A glutamine on a helix of bacterial thioredoxin sits at the heart of the site studied here, within reach of both CDR1 and CDR2 of a nanobody binder. Around it lie hydrophobic side chains, a few charged ones and a short strand.

Target sequence: MSNEKIININMENFETEILSYNGAVMVDFWADWCGPCKSLAPTIDQIALELGNDMKVCKINVDENQSLAQQFRVMSIPTVVFFKNGEAVNRFVGVREKSEYLDTMKNL

Starting nanobody: EVQLVESGGGLVQAGGSLRLFCAASGFTDSNSIDAWLRQAPGKRREWVALIFGDGNTNYAKSVKDRFTISRDNAKNTVSLQMNSLKPEDTAIYFCAKWAWVGDRQKISWGQGTQVTVSS

Modelled complex:
């Protein structure tokens, strides 16, 4: 079962969950074929549980949402894009340590 | 710097139609999101319609099938065709563009144009 605090994004909910959200969001771009993405997934789950209710963790499957991946210039996965108040303000390409994600979110 | 200027607002009778235009100047990026938002008196600003870099569109439920967003690349404009207007569509309408600046995507806003729908 997926972590219920993590929001799965598609074209239908993207604007509501990300563009219209006034706060910090981290968005994990991933795919089933991506080994490093699978290695990162437990860390993403932990981050979602540790962040406050005013901070969001979202996931975008790039195979199902190629337009969103292209829109945000996601050239390799995993990539985590950070949003503040609807603007894309930072990104991590590749796997990082859990503390790096947490620190980035808290300092947005 | 991207600058946005709205036009086409005005007074219209309920059931009527109006077309808004948003002209962009400065550096434009074909891989941008363009949107129309609105703010009615005493209400929060809400998004109305958006068009992605690849041409896909999305609409707020309240305007779906009545409003159409489109983009004219030759004129560097985005428009909003508003049909079957209702008094609750009365608002200041803003265009917005999420355009790339380096590795960030930043929002530019127009100043707004008033649309008033009388019963």
């Amino acid at each position: 079962m997926s972590n219920e605090k993590i929001i799965n994004i598609n074209m239908e909910n993207f604007e509501t969950e990300i563009l219209s959200y006034n706060g910090a969001v981290m968005v994990d771009f991933w795919a089933d074929w991506c080994g490093p993405c699978k290695s990162l997934a437990p860390t993403i789950d932990q981050i979602a549980l540790e962040l406050g209710n005013d901070m969001k963790v979202c996931k975008i499957n790039v195979d199902e949402n190629q337009s969103l991946a292209q829109q945000f210039r996601v050239m390799s996965i995993p990539t985590v894009v950070f949003f503040k108040n609807g603007e894309a303000v930072n990104r991590f390409v590749g796997v990082r340590e859990k503390s790096e994600y947490l620190d980035t979110m808290k300092n947005l | 710097e991207v600058q946005l200027v709205e036009s086409g607002g005005g007074l219209v009778q309920a059931g009527g139609s109006l077309r808004l235009f948003c002209a962009a100047s400065g550096f434009t990026d074909s891989n941008s999101i363009d949107a129309w938002l609105r703010q009615a008196p005493g209400k929060r600003r809400e998004w109305v319609a958006l068009i992605f870099g690849d041409g896909n569109t999305n609409y707020a439920k309240s305007v779906k099938d009545r409003f159409t967003i489109s983009r004219d690349n030759a004129k560097n404009t985005v428009s909003l065709q508003m049909n079957s207007l209702k008094p609750e569509d009365t608002a200041i309408y803003f265009c917005a563009k999420w355009a790339w600046v380096g590795d960030r995507q930043k929002i530019s806003w127009g100043q707004g144009t008033q649309v008033t729908v009388s019963s």

Every structure and outcome below comes from computational prediction, and no binding has been measured. Residues are numbered sequentially along each chain, not by an antibody scheme.

The target's glutamine is Gln71. At the start, the binder's CDR2 also meets target Met11, Phe14, Glu15, Ser67 and Leu68, while CDR3 covers Leu19, Phe72, Arg73 and the stretch from Gly86 to Val89. Every mutation is made in the binder and compared with the baseline, the best design so far.

## Mutant 1

What happens on changing tryptophan 100 to aspartate in CDR3?

Prediction: The mutant scores far below the baseline and is dropped. Trp100 rests against target Phe72 and Arg73, whereas with aspartate the binder cannot be placed reliably. A small, charged group is probably a poor substitute for a broad ring.

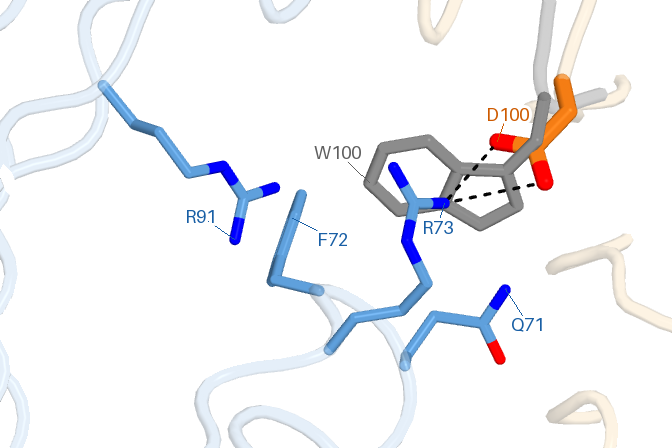
Tryptophan 100 to aspartate, with the old side chain in gray, the new one in orange, and target Gln71, Phe72, Arg73 and Arg91 in blue. Throughout, dashed lines are the polar contacts of just the one model drawn; a bond that most other predictions lack is treated as absent in the text.

## Mutant 2

How does phenylalanine 52 to leucine, in CDR2, fare?

Prediction: The modelled interaction gets much stronger, and Leu52 joins the baseline. Leucine keeps the packing against target Met11, Phe14 and Gln71 but gives up Leu68. Binder Ile33 now reaches target Leu19 and binder Leu50 reaches target Phe14, while the salt bridge from binder Asp29 to target Arg73 disappears. The smaller hydrophobic residue may let its neighbours settle closer.

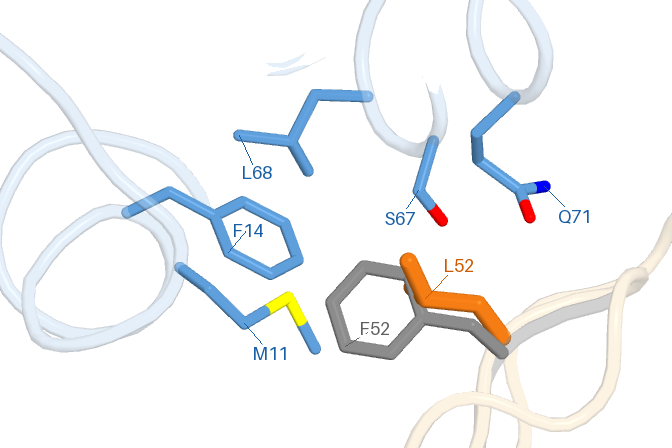
Phenylalanine 52 to leucine, among target Met11, Phe14, Leu68 and Gln71.

## Mutant 3

What does lysine 106 to asparagine do in CDR3?

Prediction: It scores far below the baseline, so lysine stays. Lys106 only grazes target Glu87, yet the mutant has no dependable docking arrangement. So faint a contact does not explain the loss.

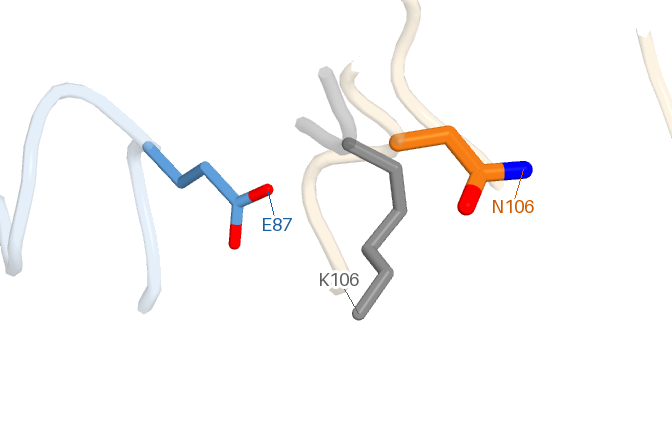
Lysine 106 to asparagine, overlaid on the baseline pose beside target Glu87.

## Mutant 4

In CDR1, what follows from serine 32 to phenylalanine?

Prediction: The modelled interaction gets weaker, and serine is kept. Either residue merely brushes target Gln71. Binder Asp29 regains its salt bridge with target Arg73, but binder Leu50 and Leu52 both lose target Phe14, so the cost may be indirect.

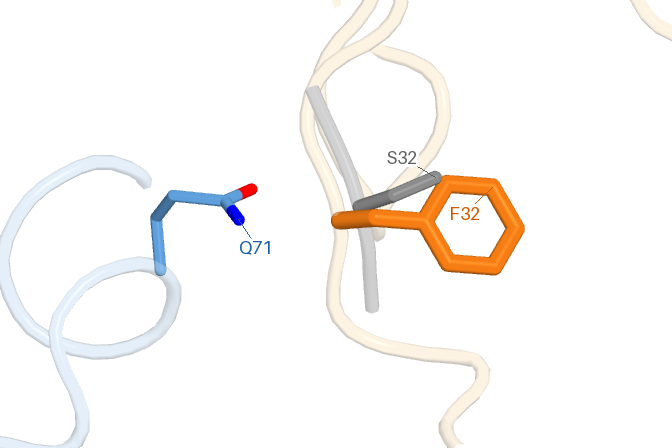
Serine 32 to phenylalanine, next to target Gln71.

## Mutant 5

What about isoleucine 33 to histidine, also in CDR1?

Prediction: This mutant scores far below the baseline and is set aside. Ile33 lies against target Leu19 and Gln71, and with histidine the binder's placement becomes uncertain. A polar ring plausibly suits the target's leucine less well than an aliphatic chain does.

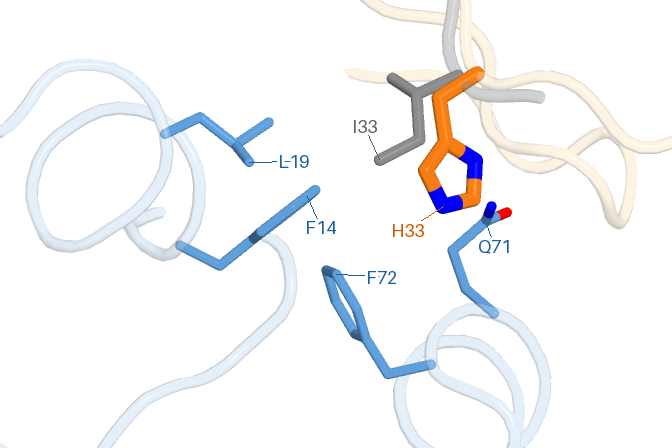
Isoleucine 33 to histidine, overlaid on the baseline pose with target Phe14, Leu19, Gln71 and Phe72.

## Mutant 6

How does CDR3 respond to lysine 106 to phenylalanine?

Prediction: The modelled interaction gets much weaker, and Lys106 remains. Where lysine skims target Glu87, phenylalanine meets target Gly94, with the binder docked differently. The new contact therefore belongs to another arrangement and is no simple addition to the old interface.

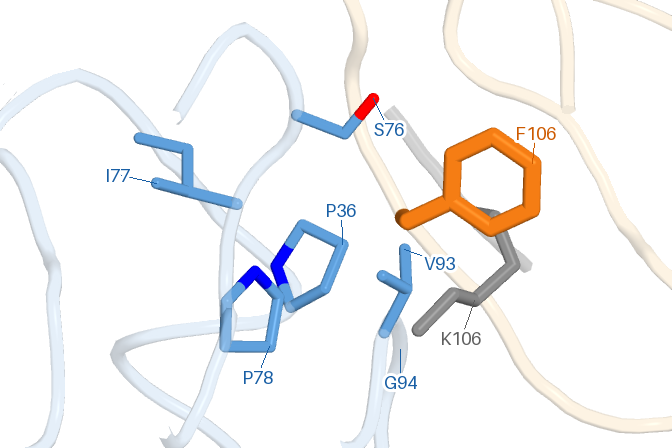
Lysine 106 to phenylalanine, with the baseline binder overlaid on the mutant's pose near target Ile77, Pro78, Val93 and Gly94.

## Mutant 7

What is the effect of glutamine 105 to histidine in CDR3?

Prediction: Histidine scores below the baseline and is not adopted. Both residues touch target Ala88 and hydrogen bond with it backbone to backbone, and histidine adds target Phe72. Binder Asp29, Trp100 and Lys106 also gain contacts with target Arg73, Gln71 and Glu87, respectively. These gains leave the decline unexplained.

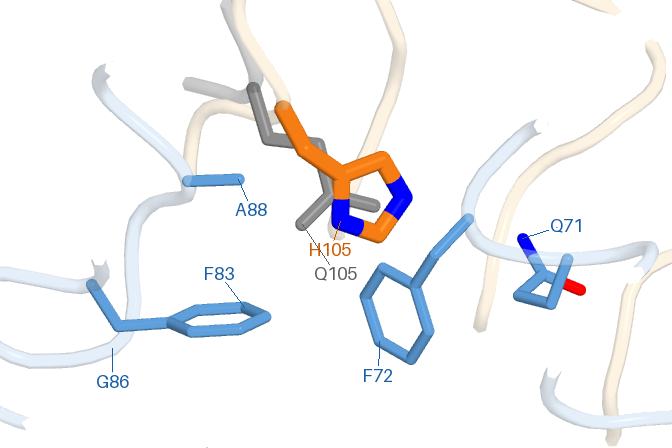
Glutamine 105 to histidine, near target Gln71, Phe72 and Ala88.

## Mutant 8

What comes of asparagine 58 to tyrosine in CDR2?

Prediction: A much weaker modelled interaction results, so asparagine stays. Asn58 hydrogen bonds to target Glu15 and the backbone of Met11, while tyrosine only leans on Met11. Binder Leu50 and Leu52 lose target Phe14, and Leu52 also loses target Gln71. The bulky ring seems to sacrifice polar contacts and disturb nearby packing.

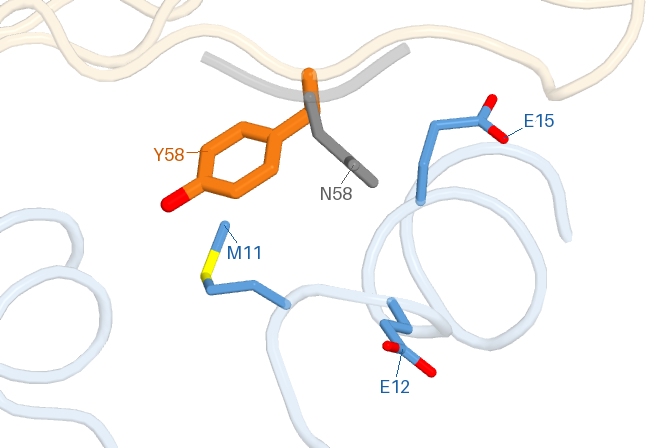
Asparagine 58 to tyrosine, beside target Met11, Glu12 and Glu15.

## Mutant 9

Where does serine 32 to glycine, in CDR1, leave the design?

Prediction: It scores below the baseline, which keeps Ser32. Glycine, like serine, hardly meets target Gln71. The salt bridge from binder Asp29 to target Arg73 returns, but binder Gly102 loses its backbone hydrogen bond to that arginine, and binder Ile33 loses target Leu19. With both a larger and a smaller replacement falling short, serine may help shape the loop.

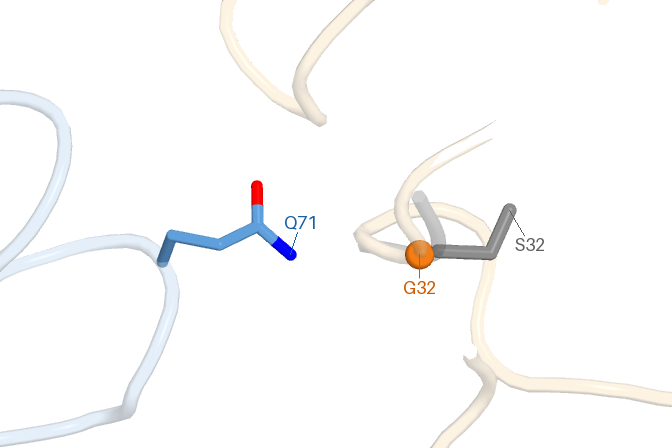
Serine 32 to glycine, next to target Gln71.

## Mutant 10

How does glutamine 105 to tyrosine play out in CDR3?

Prediction: The modelled interaction gets weaker, and the baseline stands. Tyrosine preserves the contacts with target Ala88, adds packing against Phe72 and hydrogen bonds to Gln71. Binder Trp47 gains a hydrogen bond to target Thr16, and binder Lys106 a salt bridge with target Glu87. Binder Gly102 loses its bond to target Arg73, though that alone does not clearly account for the result.

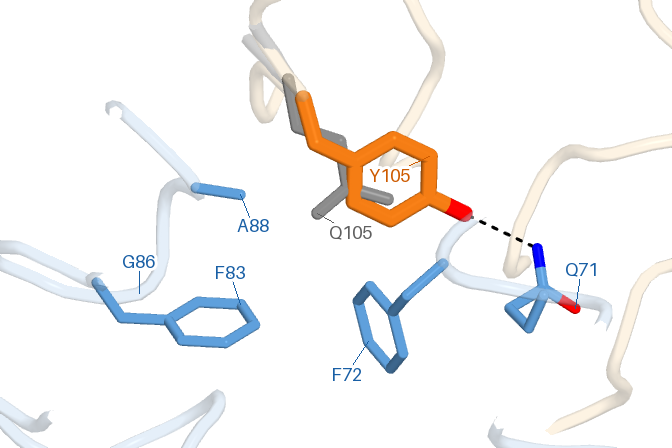
Glutamine 105 to tyrosine, near target Gln71, Phe72 and Ala88.

## Mutant 11

With Leu52 now in the binder, what does tryptophan 100 to aspartate do?

Prediction: The mutant scores far below the baseline and is discarded. Aspartate forms a salt bridge with target Arg73 in place of tryptophan's packing against Phe72, Arg73 and Ala88. Binder Leu52 gains target Ser67, but binder Ile33 and Gly102 lose target Leu19 and Arg73, respectively. Pairing charges apparently cannot make up for the missing ring.

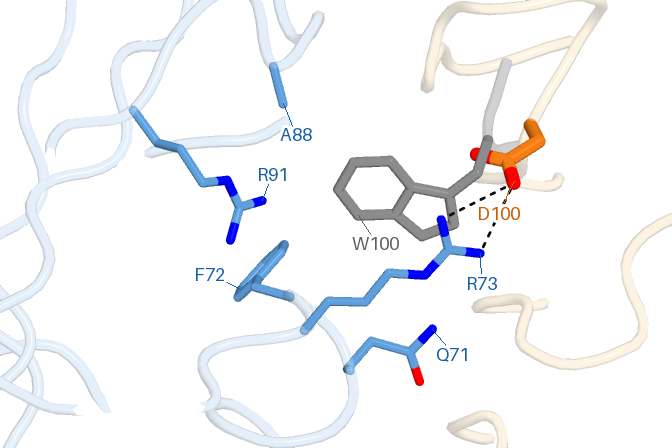
Tryptophan 100 to aspartate, facing target Phe72, Arg73 and Ala88.

## Mutant 12

What happens with glutamine 105 to arginine in CDR3?

Prediction: The modelled interaction gets far weaker, so arginine is not kept. The backbone bond to target Ala88 survives, but packing shifts from Ala88 to Gln71 and Phe72. Binder Leu52 and Trp100 gain contacts with target Ser67 and Gln71, respectively, while binder Ile107 loses its backbone hydrogen bond to target Glu87. A long, charged chain may unsettle CDR3 along the target strand.

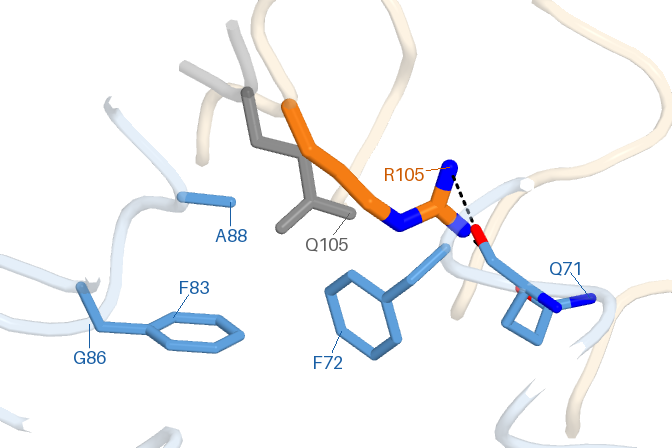
Glutamine 105 to arginine, near target Gln71, Phe72 and Ala88.

## Mutant 13

Further along CDR3, how does isoleucine 107 to valine compare?

Prediction: Valine scores above the baseline and is carried forward. Both residues lie against target Glu87 and make a backbone hydrogen bond to it. The shorter side chain may fit more easily, but the contacts reveal no cause.

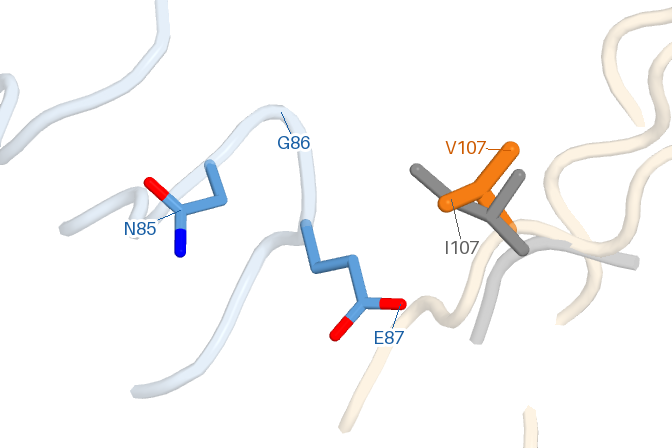
Isoleucine 107 to valine, beside target Asn85, Gly86 and Glu87.

## Mutant 14

What does tryptophan 100 to glutamine bring to CDR3?

Prediction: The design scores far below the baseline, and tryptophan is retained. Packing against target Phe72 and Arg73 dwindles to a glancing contact with Arg73. Since glutamine is neutral, lost ring surface is a likelier common cause at this position than aspartate's charge.

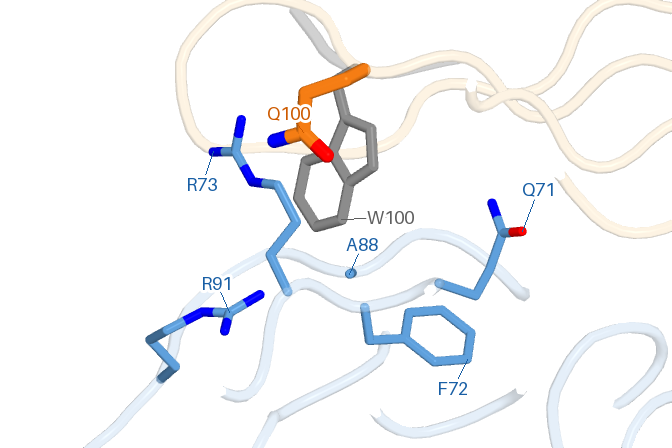
Tryptophan 100 to glutamine, facing target Gln71, Phe72 and Arg73.

## Mutant 15

In CDR2, what is the result of glycine 53 to tyrosine?

Prediction: The modelled interaction gets weaker, so glycine remains. Tyrosine keeps the backbone hydrogen bond to target Gln71, lies against Gln70 and Gln71, and hydrogen bonds to Gln70. However, binder Leu52 loses target Phe14, which may outweigh these additions.

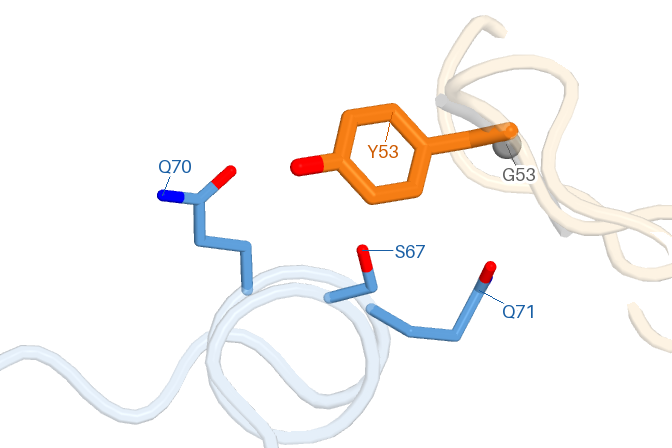
Glycine 53 to tyrosine, alongside target Ser67, Gln70 and Gln71.

## Mutant 16

How does glutamine 105 to leucine fare in CDR3?

Prediction: The modelled interaction gets stronger, and Leu105 enters the baseline. By this stage Gln105 already touches target Phe72 and Ala88 and bonds to the Ala88 backbone, and leucine does the same. Binder Ile33 now reaches target Phe72, and binder Trp100 hydrogen bonds to the backbone of target Gln71. A compact nonpolar chain probably suits this hydrophobic spot better than histidine, tyrosine or arginine, although those are compared with an earlier baseline.

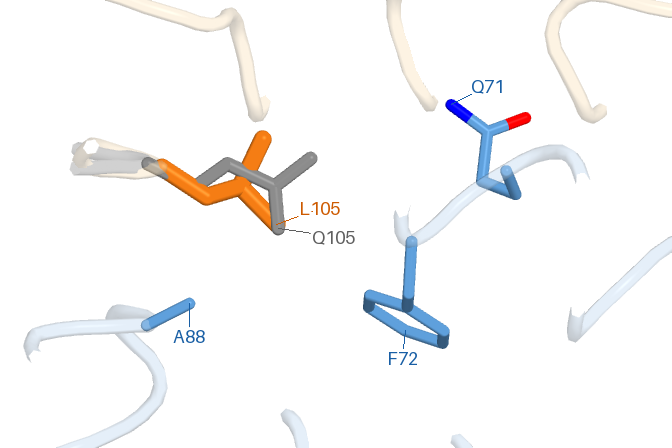
Glutamine 105 to leucine, near target Gln71, Phe72 and Ala88.

## Mutant 17

What follows from tryptophan 100 to phenylalanine in CDR3?

Prediction: It scores about level with the baseline, which keeps Trp100. Phenylalanine still covers target Phe72 and Arg73 but lacks the hydrogen bond to the Gln71 backbone, while binder Lys106 gains a salt bridge with target Glu87. This suggests that aromatic packing matters more here than tryptophan's hydrogen bond.

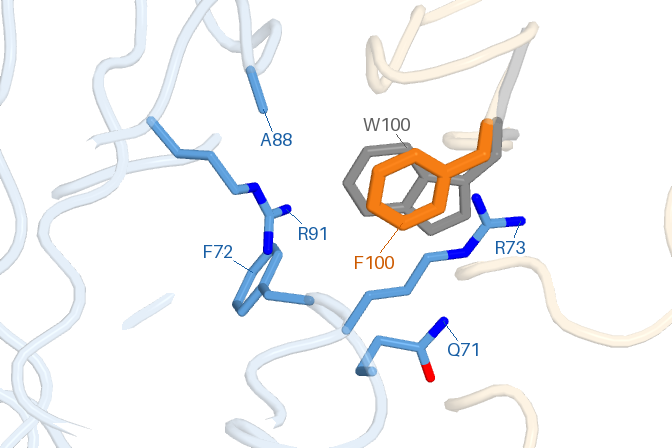
Tryptophan 100 to phenylalanine, facing target Gln71, Phe72 and Arg73.

## Mutant 18

How does CDR2 respond to leucine 52 to glutamate?

Prediction: Glutamate scores far below the baseline and is dropped. Leu52 nestles among target Met11, Phe14, Ser67 and Gln71, whereas the mutant yields no trustworthy placement. Burying a charge against methionine and phenylalanine is likely to be costly.

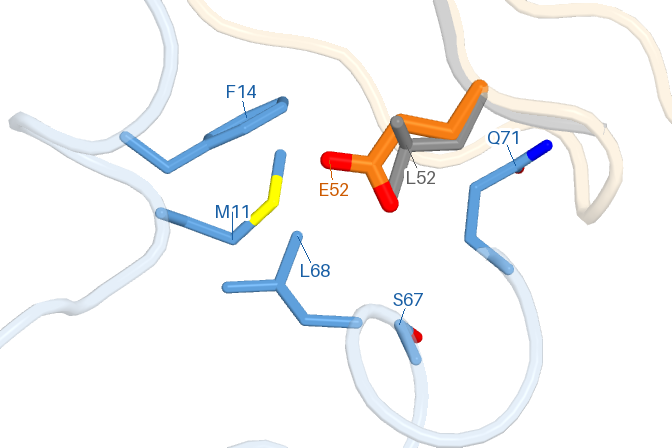
Leucine 52 to glutamate, overlaid on the baseline pose among target Met11, Phe14, Ser67 and Gln71.

## Mutant 19

What does glycine 53 to methionine do in CDR2?

Prediction: The modelled interaction is essentially unchanged, and glycine stays. Methionine retains the backbone hydrogen bond to target Gln71 and adds packing against Gln70 and Gln71. Unlike tyrosine, it leaves binder Leu52 touching target Phe14, which may be why it is tolerated.

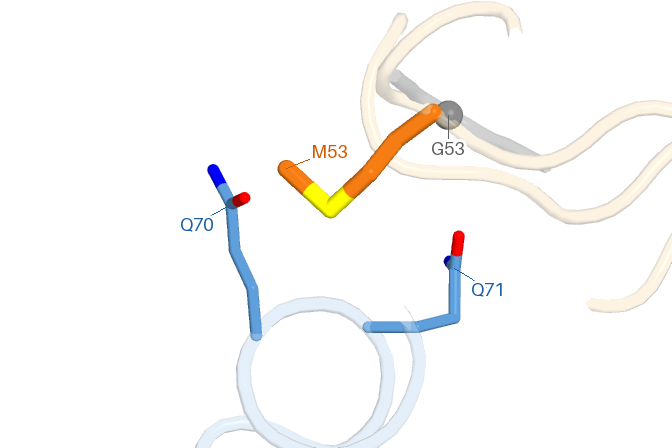
Glycine 53 to methionine, alongside target Ser67, Gln70 and Gln71.

## The resulting design

The best design overall combines phenylalanine 52 to leucine, isoleucine 107 to valine and glutamine 105 to leucine. It scores far above the starting nanobody, and its interface is predicted with confidence.

Final sequence: EVQLVESGGGLVQAGGSLRLFCAASGFTDSNSIDAWLRQAPGKRREWVALILGDGNTNYAKSVKDRFTISRDNAKNTVSLQMNSLKPEDTAIYFCAKWAWVGDRLKVSWGQGTQVTVSS

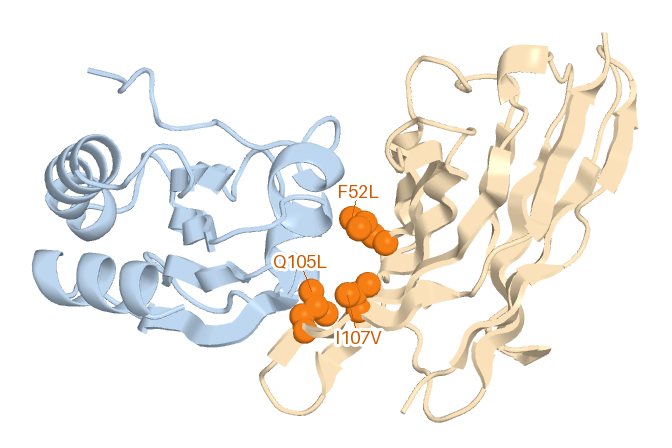
The whole final complex, with the target in pale blue, the binder in pale orange, and the mutated side chains Leu52, Leu105 and Val107 as orange spheres.

## What this target wants

The predictions favor medium-sized aliphatic side chains against the target's hydrophobic surface: binder Leu52 on target Met11 and Phe14, binder Ile33 on target Leu19 and Phe72, and binder Leu105 on target Phe72 and Ala88. At binder position 100 they favor an aromatic ring, tryptophan or phenylalanine, over target Phe72 and Arg73. At binder position 107 they prefer valine to isoleucine.

Hydrogen bonds surround this packing in the model. The binder backbone at positions 31 and 53 holds target Gln71, the CDR3 backbone engages target Arg73, Glu87 and Ala88, and the small polar Asn58 of the binder bonds to the backbone of target Met11. Binder Ser32 and Lys106 score above the replacements tried, despite their modest contacts.

In the binder, the predictions argue against a negative charge at 52, aspartate or glutamine at 100, histidine at 33, tyrosine at 53 or 58, and polar rings or arginine at 105. They favor preserving the packing on target Phe14, and an extra salt bridge or hydrogen bond is no guarantee of a stronger modelled interaction.